# Editing a minibinder against a Mucilaginibacter response regulator

The target is a DNA-binding response regulator from Mucilaginibacter, possibly just one domain of it.

Target sequence: MNKHIVIIEDDQEILDLLTESLSRGGYRVTPLRHIRTFEELIDLAPDAYIIDELLPVINGHIICMILKSKPQTKNTPVLLISGDHRLEHVASLCEADDYLHKPFDAYHELPERLRSLIGSTEIVNDGNA

Starting minibinder: QKLEKKMTVEELKEFQKSRFEKAGGDKKAIQEAFRRMVEELDENDADEPDVFEILSEFSKFIQ

Predicted starting complex, target first:
């Protein structure tokens, strides 16, 4: 279980909760409150991105659209999260792989969704080195 | 269409706004317009602060 997850969430309490939950699930987590460059985000090369839609400078669905436009990340799963009622619409527009409405169960629902998203590449695809 | 001239940040904003408005709310057209915008930002050597500014303005048209 060495899958790498990048989380972008500007609320520190939520970011800490998600980080703790996924770390307990055996994921290696890189928590980000914001991005400084798209290159930095792409270079992390995670197995999946979790992105909050409502961020201070640029909305999460725009970040998702950038990731899906680059060959290095277009096939990397993106899970979009938000409390906004338009989440399904913006997730479809940006071609996010899945979405979760806040509030959600960080300890059961979130790991289940990640397992489903990453499962097409098998759980042990590069974690046993 | 490939532009041969380097555009200012303000010119890029106006050009992309016009492209988005022409897409008329059609999801596929919006997605294609966004893909083209990203390519053109790269072609014009836009630095990261300008890219973030343009994308922040554009995001209000993708609802």

Every structure and every effect on binding described here was computed, not measured in an experiment.

## Binder helix 2 and its neighbours

The first variant, F34L, scored below the starting design. It replaced an aromatic ring in binder helix 2 with a smaller, branched side chain. Neither design could be placed reliably on the target, so no particular contact could be blamed. The start remained the reference, the design against which each new variant was judged.

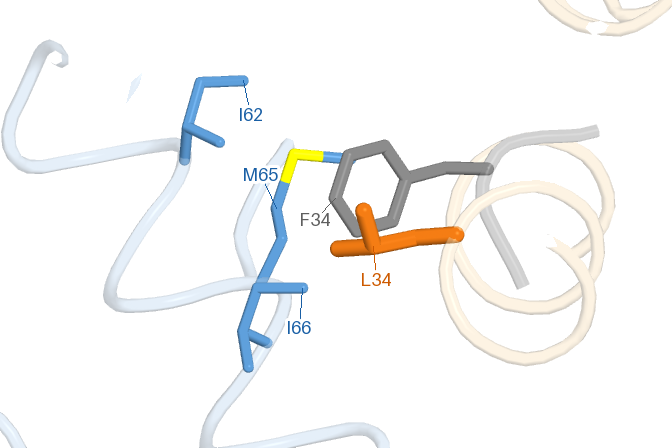
F34L near target I62, M65 and I66, with the old side chain in gray, the new one in orange and target residues in blue. Throughout, dashed lines are the polar contacts of just the one model drawn; some don't hold up in repeat predictions, and the text doesn't count them.

With D42N and L55F together, predicted affinity was lower. One edit removed a negative charge from helix 2, and the other put a ring on helix 3. The binding position stayed uncertain, leaving no way to tell which edit mattered.

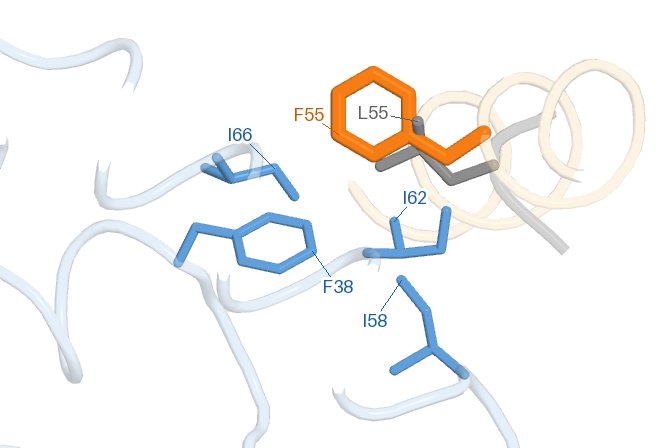
L55F beside target F38, I58, I62 and I66.

D42W with I62R was also inferior by the score. A bulky ring replaced the same acid, and the binder's loop residue I62 went from hydrophobic to charged. Again there was no trustworthy complex to interpret, and both edits were dropped.

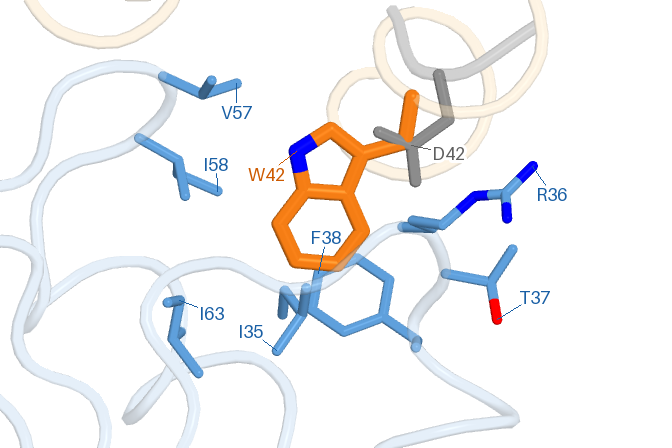
D42W near target I35 to F38, V57, I58 and I63, with the old binder laid onto the new pose.

## Helix 3 and the patch around target F38

V51K paired with L55F scored far above the start and became the reference. The model now showed a defined interface. Binder F55 lay against target F38, I62 and I66, a hydrophobic patch well suited to a ring. Binder K51 also rested on target F38, plausibly through the hydrocarbon part of its side chain, although its charge sat close to the positive target K70. L55F had not helped alongside D42N, and V51K was never tried alone, so the gain belonged to the pair.

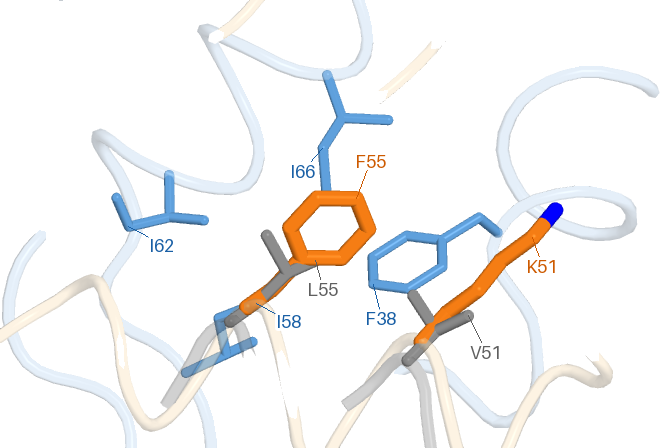
L55F and V51K with target F38, I58, I62 and I66.

F52M left predicted binding essentially unchanged and was not kept. In helix 3, the ring of F52 had covered target I35, R36, T37 and F38. Methionine kept F38 and reached I58 instead of the others. In this background, a flexible hydrophobic side chain apparently made a fair substitute.

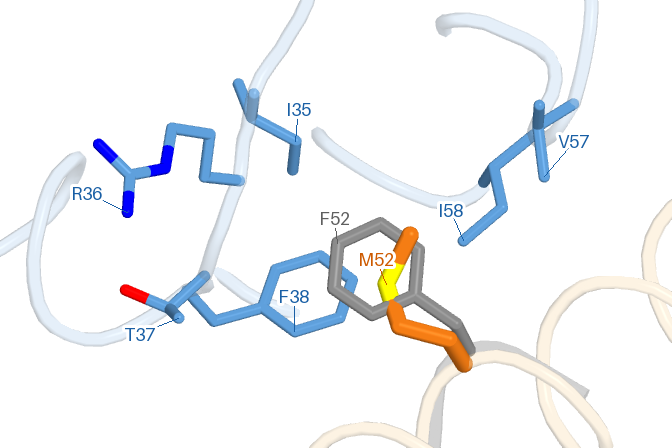
F52M among target I35 to F38, V57 and I58.

Predicted affinity was higher with F55Y, which joined the reference. Tyrosine stayed on target F38 and I66 but left target I62, which binder S59 now touched. Binder V38 gained target I66, and binder E48 formed a hydrogen bond to the backbone of target E39, while binder Q63 lost one to target R86. The added hydroxyl had no evident target partner, so the benefit may have come from a small resettling of the interface.

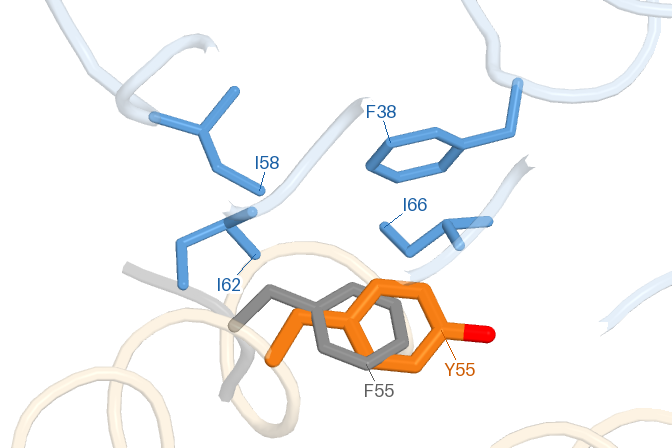
F55Y against target F38, I58, I62 and I66.

## From target S92 across to the F38 patch

K27E combined with E39R was expected to reduce affinity. Both edits reversed charges on helix 2. Binder K27 had hydrogen-bonded to target S92 and leaned on L93, and glutamate kept only the L93 contact. Position 39 had no lasting contact with the target either way. Binder R35 gained a salt bridge to target E95, but E48 lost its bond to the target E39 backbone. The reference stood.

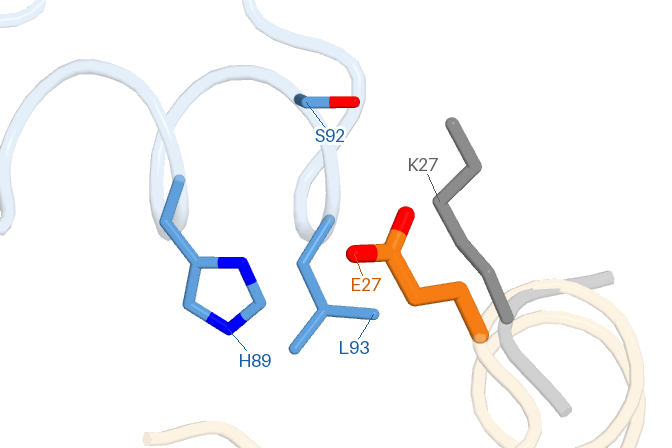
K27E next to target H89, S92 and L93.

The variant carrying F52M and S56I scored about level with the reference and was set aside. F52, which now spanned target I35, R36, F38, V57 and I58, gave way to a methionine touching only F38 and I58. One helical turn along, isoleucine merely grazed target V57, as serine had. Binder E48 lost its bond to the target E39 backbone and K51 left target F38, with no clear net cost.

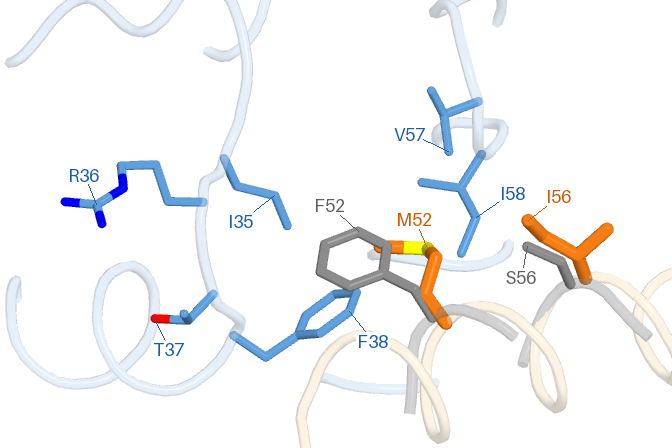
F52M and S56I with target I35 to F38, V57 and I58.

When F52M was joined to K27E, predicted binding was greatly reduced. Methionine again held only target F38 and I58, and the same E48 and K51 contacts disappeared. This time E27 preserved both the hydrogen bond to target S92 and the contact with L93. The losses resembled those of the previous variant, so they did not account for the size of the drop.

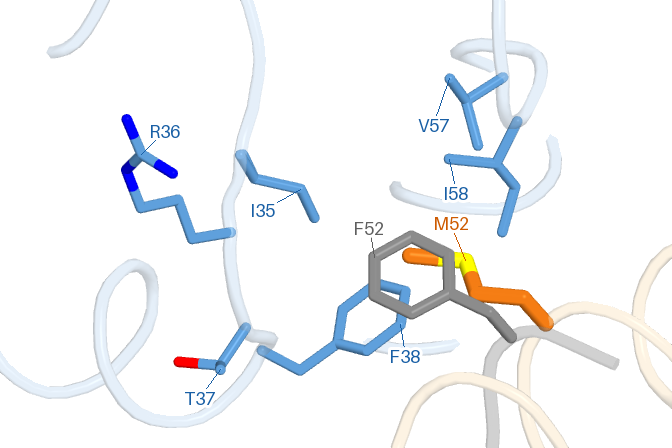
F52M facing target I35 to F38, V57 and I58.

R35M plus F52M also scored far below the reference. In helix 2, R35 had rested on target S69, whereas methionine only brushed S69 and M65. M52 retained target I35, F38 and I58. Further along helix 2, K27 came away from target S92 and L93, and Q31 lost its hydrogen bond to the S92 backbone while picking up target M65. The disturbance thus reached beyond the edited residues.

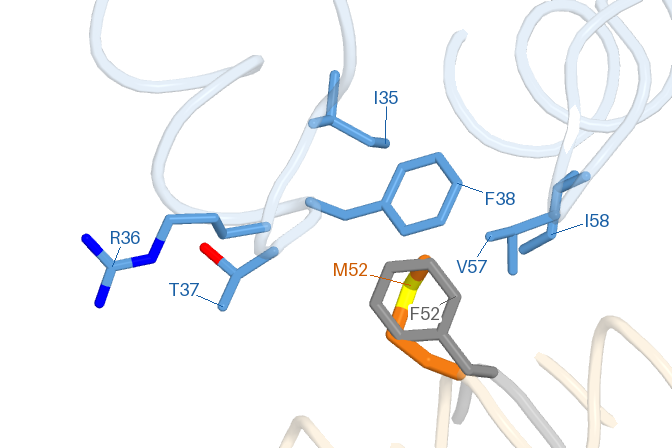
F52M beside target I35 to F38, V57 and I58.

Predicted affinity was much lower for K27E with I62F. E27 kept the contacts that lysine had made with target S92 and L93. Binder I62 had nestled among target H61, I62, M65 and L93, with its backbone hydrogen-bonded to H61. Phenylalanine lost H61 altogether, and neighbouring Q63 lost its backbone bond to target H89. Binder E48 also parted from target E39, though R35 gained a salt bridge to target E95. The ring may have been too bulky for the loop's seat, but its effect could not be separated from that of K27E.

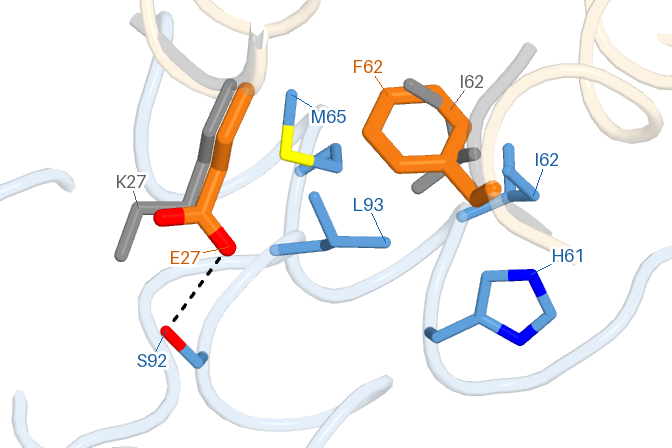
I62F and K27E with target H61, I62, M65, S92 and L93.

## Binder positions 35, 52 and 27

R35M on its own was far inferior by the score. The side chain moved from target S69 to M65, and binder Q31 moved onto M65 too. As before, K27 lost target S92 and L93, and Q31 lost the S92 backbone. Methionine might look a natural match for target M65, but arginine seemed to keep helix 2 placed so that its polar neighbours could reach S92.

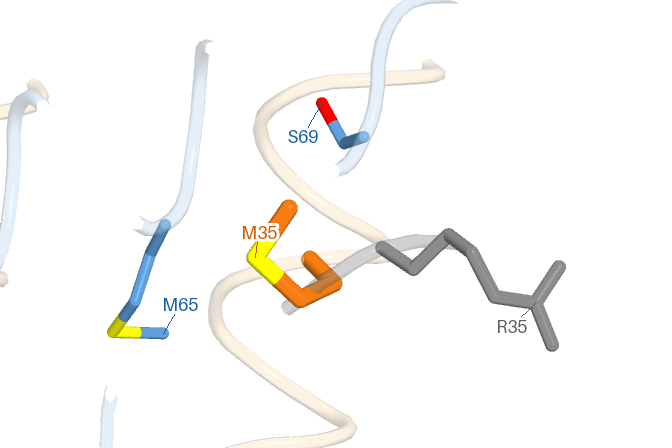
R35M between target M65 and S69.

F52M alone, now in the Y55 background, was expected to reduce affinity. Methionine kept most of the ring's partners, giving up target R36, while E48 lost its bond to the target E39 backbone and K51 left target F38. The same edit had been neutral beside F55, so its cost apparently depended on its surroundings. Contacts did not explain why the version with S56I had held level. F52 stayed.

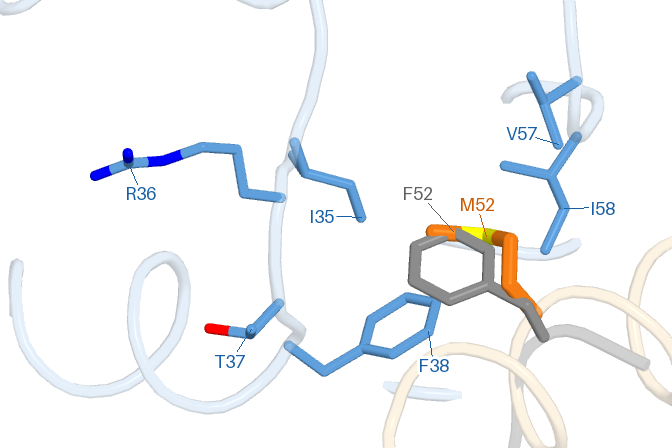
F52M set against target I35 to F38, V57 and I58.

K27Q together with A46I improved predicted binding, and both entered the reference. Glutamine kept the hydrogen bond to target S92 and the contact with L93, and added a bond to the S92 backbone. A neutral amide can both donate and accept hydrogen bonds, which plausibly suited this spot. Position 46, in a loop, stayed clear of the target, and binder I62 stopped packing against target H61. Q27 offered the visible explanation, but a contribution from I46 could not be excluded.

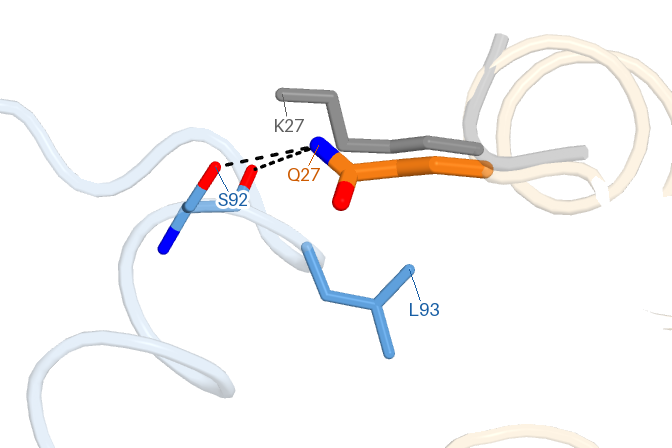
K27Q alongside target S92 and L93.

## The ends of the interface and the outer positions

Q27E with R35M scored well below this reference, a large drop. Glutamate stayed on target L93 but exchanged the S92 hydrogen bonds for one to H89. Unlike glutamine, a charged glutamate has no side-chain hydrogen to offer a backbone carbonyl. M35 kept target S69 and added M65, while Q31 again shifted to M65, leaving target S92 and E95. Binder V38 also lost target I66. Much of this echoed R35M alone, so the share due to Q27E was unclear.

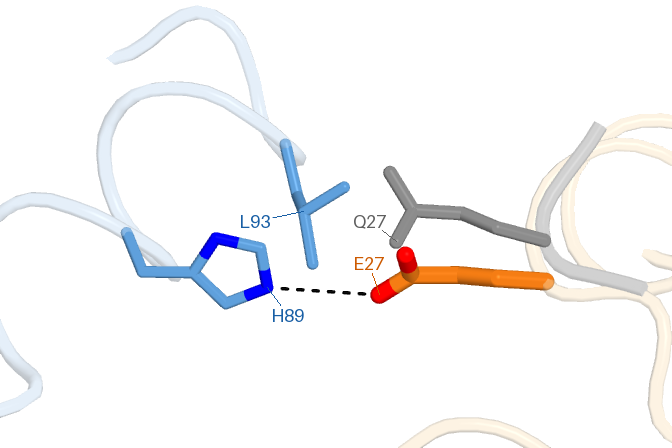
Q27E near target H89 and L93, with the old binder laid onto the new pose.

Retested in this background, R35M with F52M gave a much lower predicted affinity. M35 added target M65 to its S69 contact, and M52 traded target R36 for I58. Binder Q31 gained target M65 and L93 but lost E95 and the S92 backbone, and Q27 lost a bond to S92. The new hydrophobic contacts apparently did not make up for the polar ones.

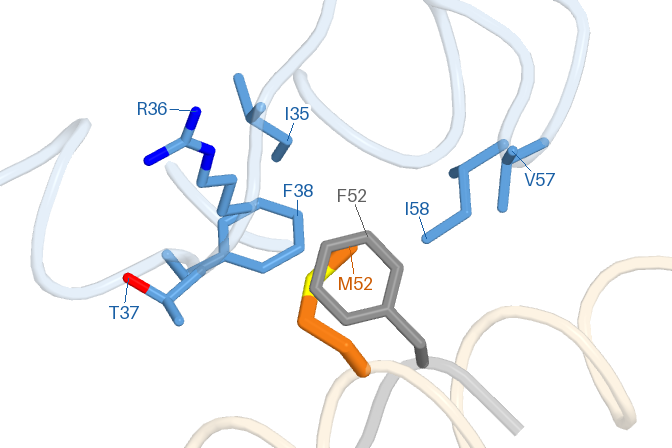
F52M with target I35 to F38, V57 and I58.

K22A and E39R together made no real difference to predicted binding and were not adopted. Binder positions 22, in helix 1, and 39, in helix 2, had no persistent target partner before or after. This hinted that K27E had driven the earlier decline with E39R, although the backgrounds differed.

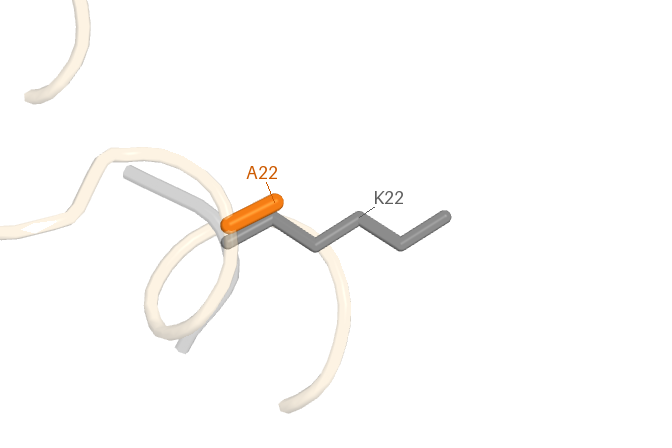
K22A, with no target residue close enough to be drawn.

As a single edit to the Q27 reference, R35M was expected to reduce affinity sharply. Methionine once more left target S69 for M65. Binder Q31 followed, losing target E95 and the S92 backbone, and Q27 lost a bond to S92. Every variant with M35 had lost Q31's backbone hydrogen bond, which supported the idea that R35 helped position helix 2.

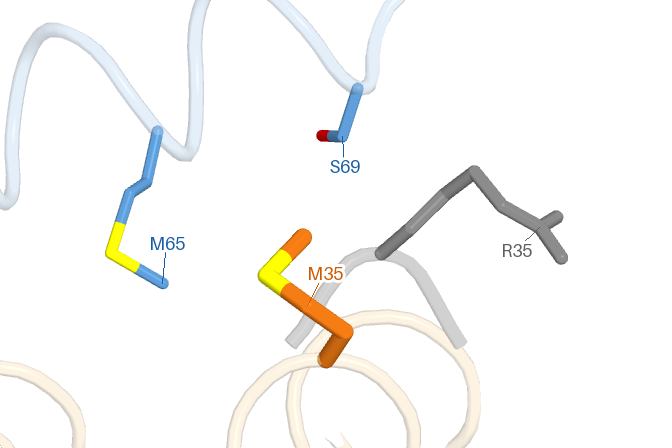
R35M next to target M65 and S69.

E57L with I62L scored below the reference. Position 57 in helix 3 had no stable hold on the target as either residue. At binder position 62, leucine kept the backbone bond to target H61 and the packing on target I62 and M65, but no longer reached L93. Binder E48 also lost its bond to the target E39 backbone. Isoleucine's branching may have fitted better, though a new hydrophobic residue away from the interface could also have been costly.

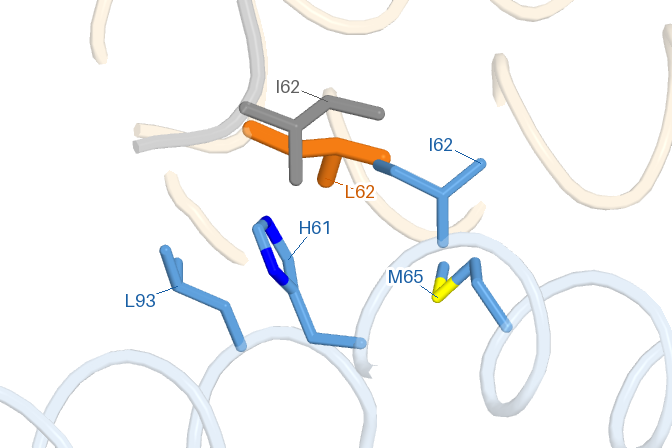
I62L among target H61, I62, M65 and L93.

## The whole interface

The best design overall carried K27Q, A46I, V51K and L55Y, the last reached by way of phenylalanine. It scored far above the start and had a confidently predicted interface.

Final minibinder: QKLEKKMTVEELKEFQKSRFEKAGGDQKAIQEAFRRMVEELDENDIDEPDKFEIYSEFSKFIQ

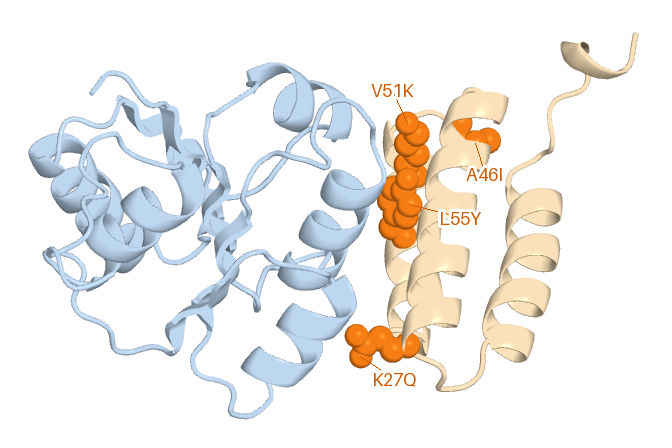
The final complex, with the target in pale blue, the binder in pale orange and side chains that differ from the start as orange spheres.

The predictions favored a hydrophobic centre with aromatic side chains. Binder F34 covered target I62, M65 and I66, Y55 sat on target F38 and I66, and F52 lay along target I35 to F38. Tyrosine was preferred to phenylalanine at 55, and methionine at 52 was at best neutral. K51 arrived with the largest gain, but its own role remained uncertain given the nearby target K70.

Around that centre, the models favored polar side chains with specific partners. Binder Q27 and Q31 hydrogen-bonded to target S92, R35 rested on target S69, D42 formed a salt bridge with target K70, and E48 bonded to the backbone of target F38 and E39. In the binder's terminal loop, isoleucine at 62 fitted against target I62, M65 and L93 while its backbone held H61.

The clearest thing to avoid, by these predictions, was methionine at 35. Glutamate at 27 and replacements for binder I62 also appeared only in lower-scoring variants, though always with another edit. Positions 22 and 39, which stayed clear of the target, looked more tolerant of change.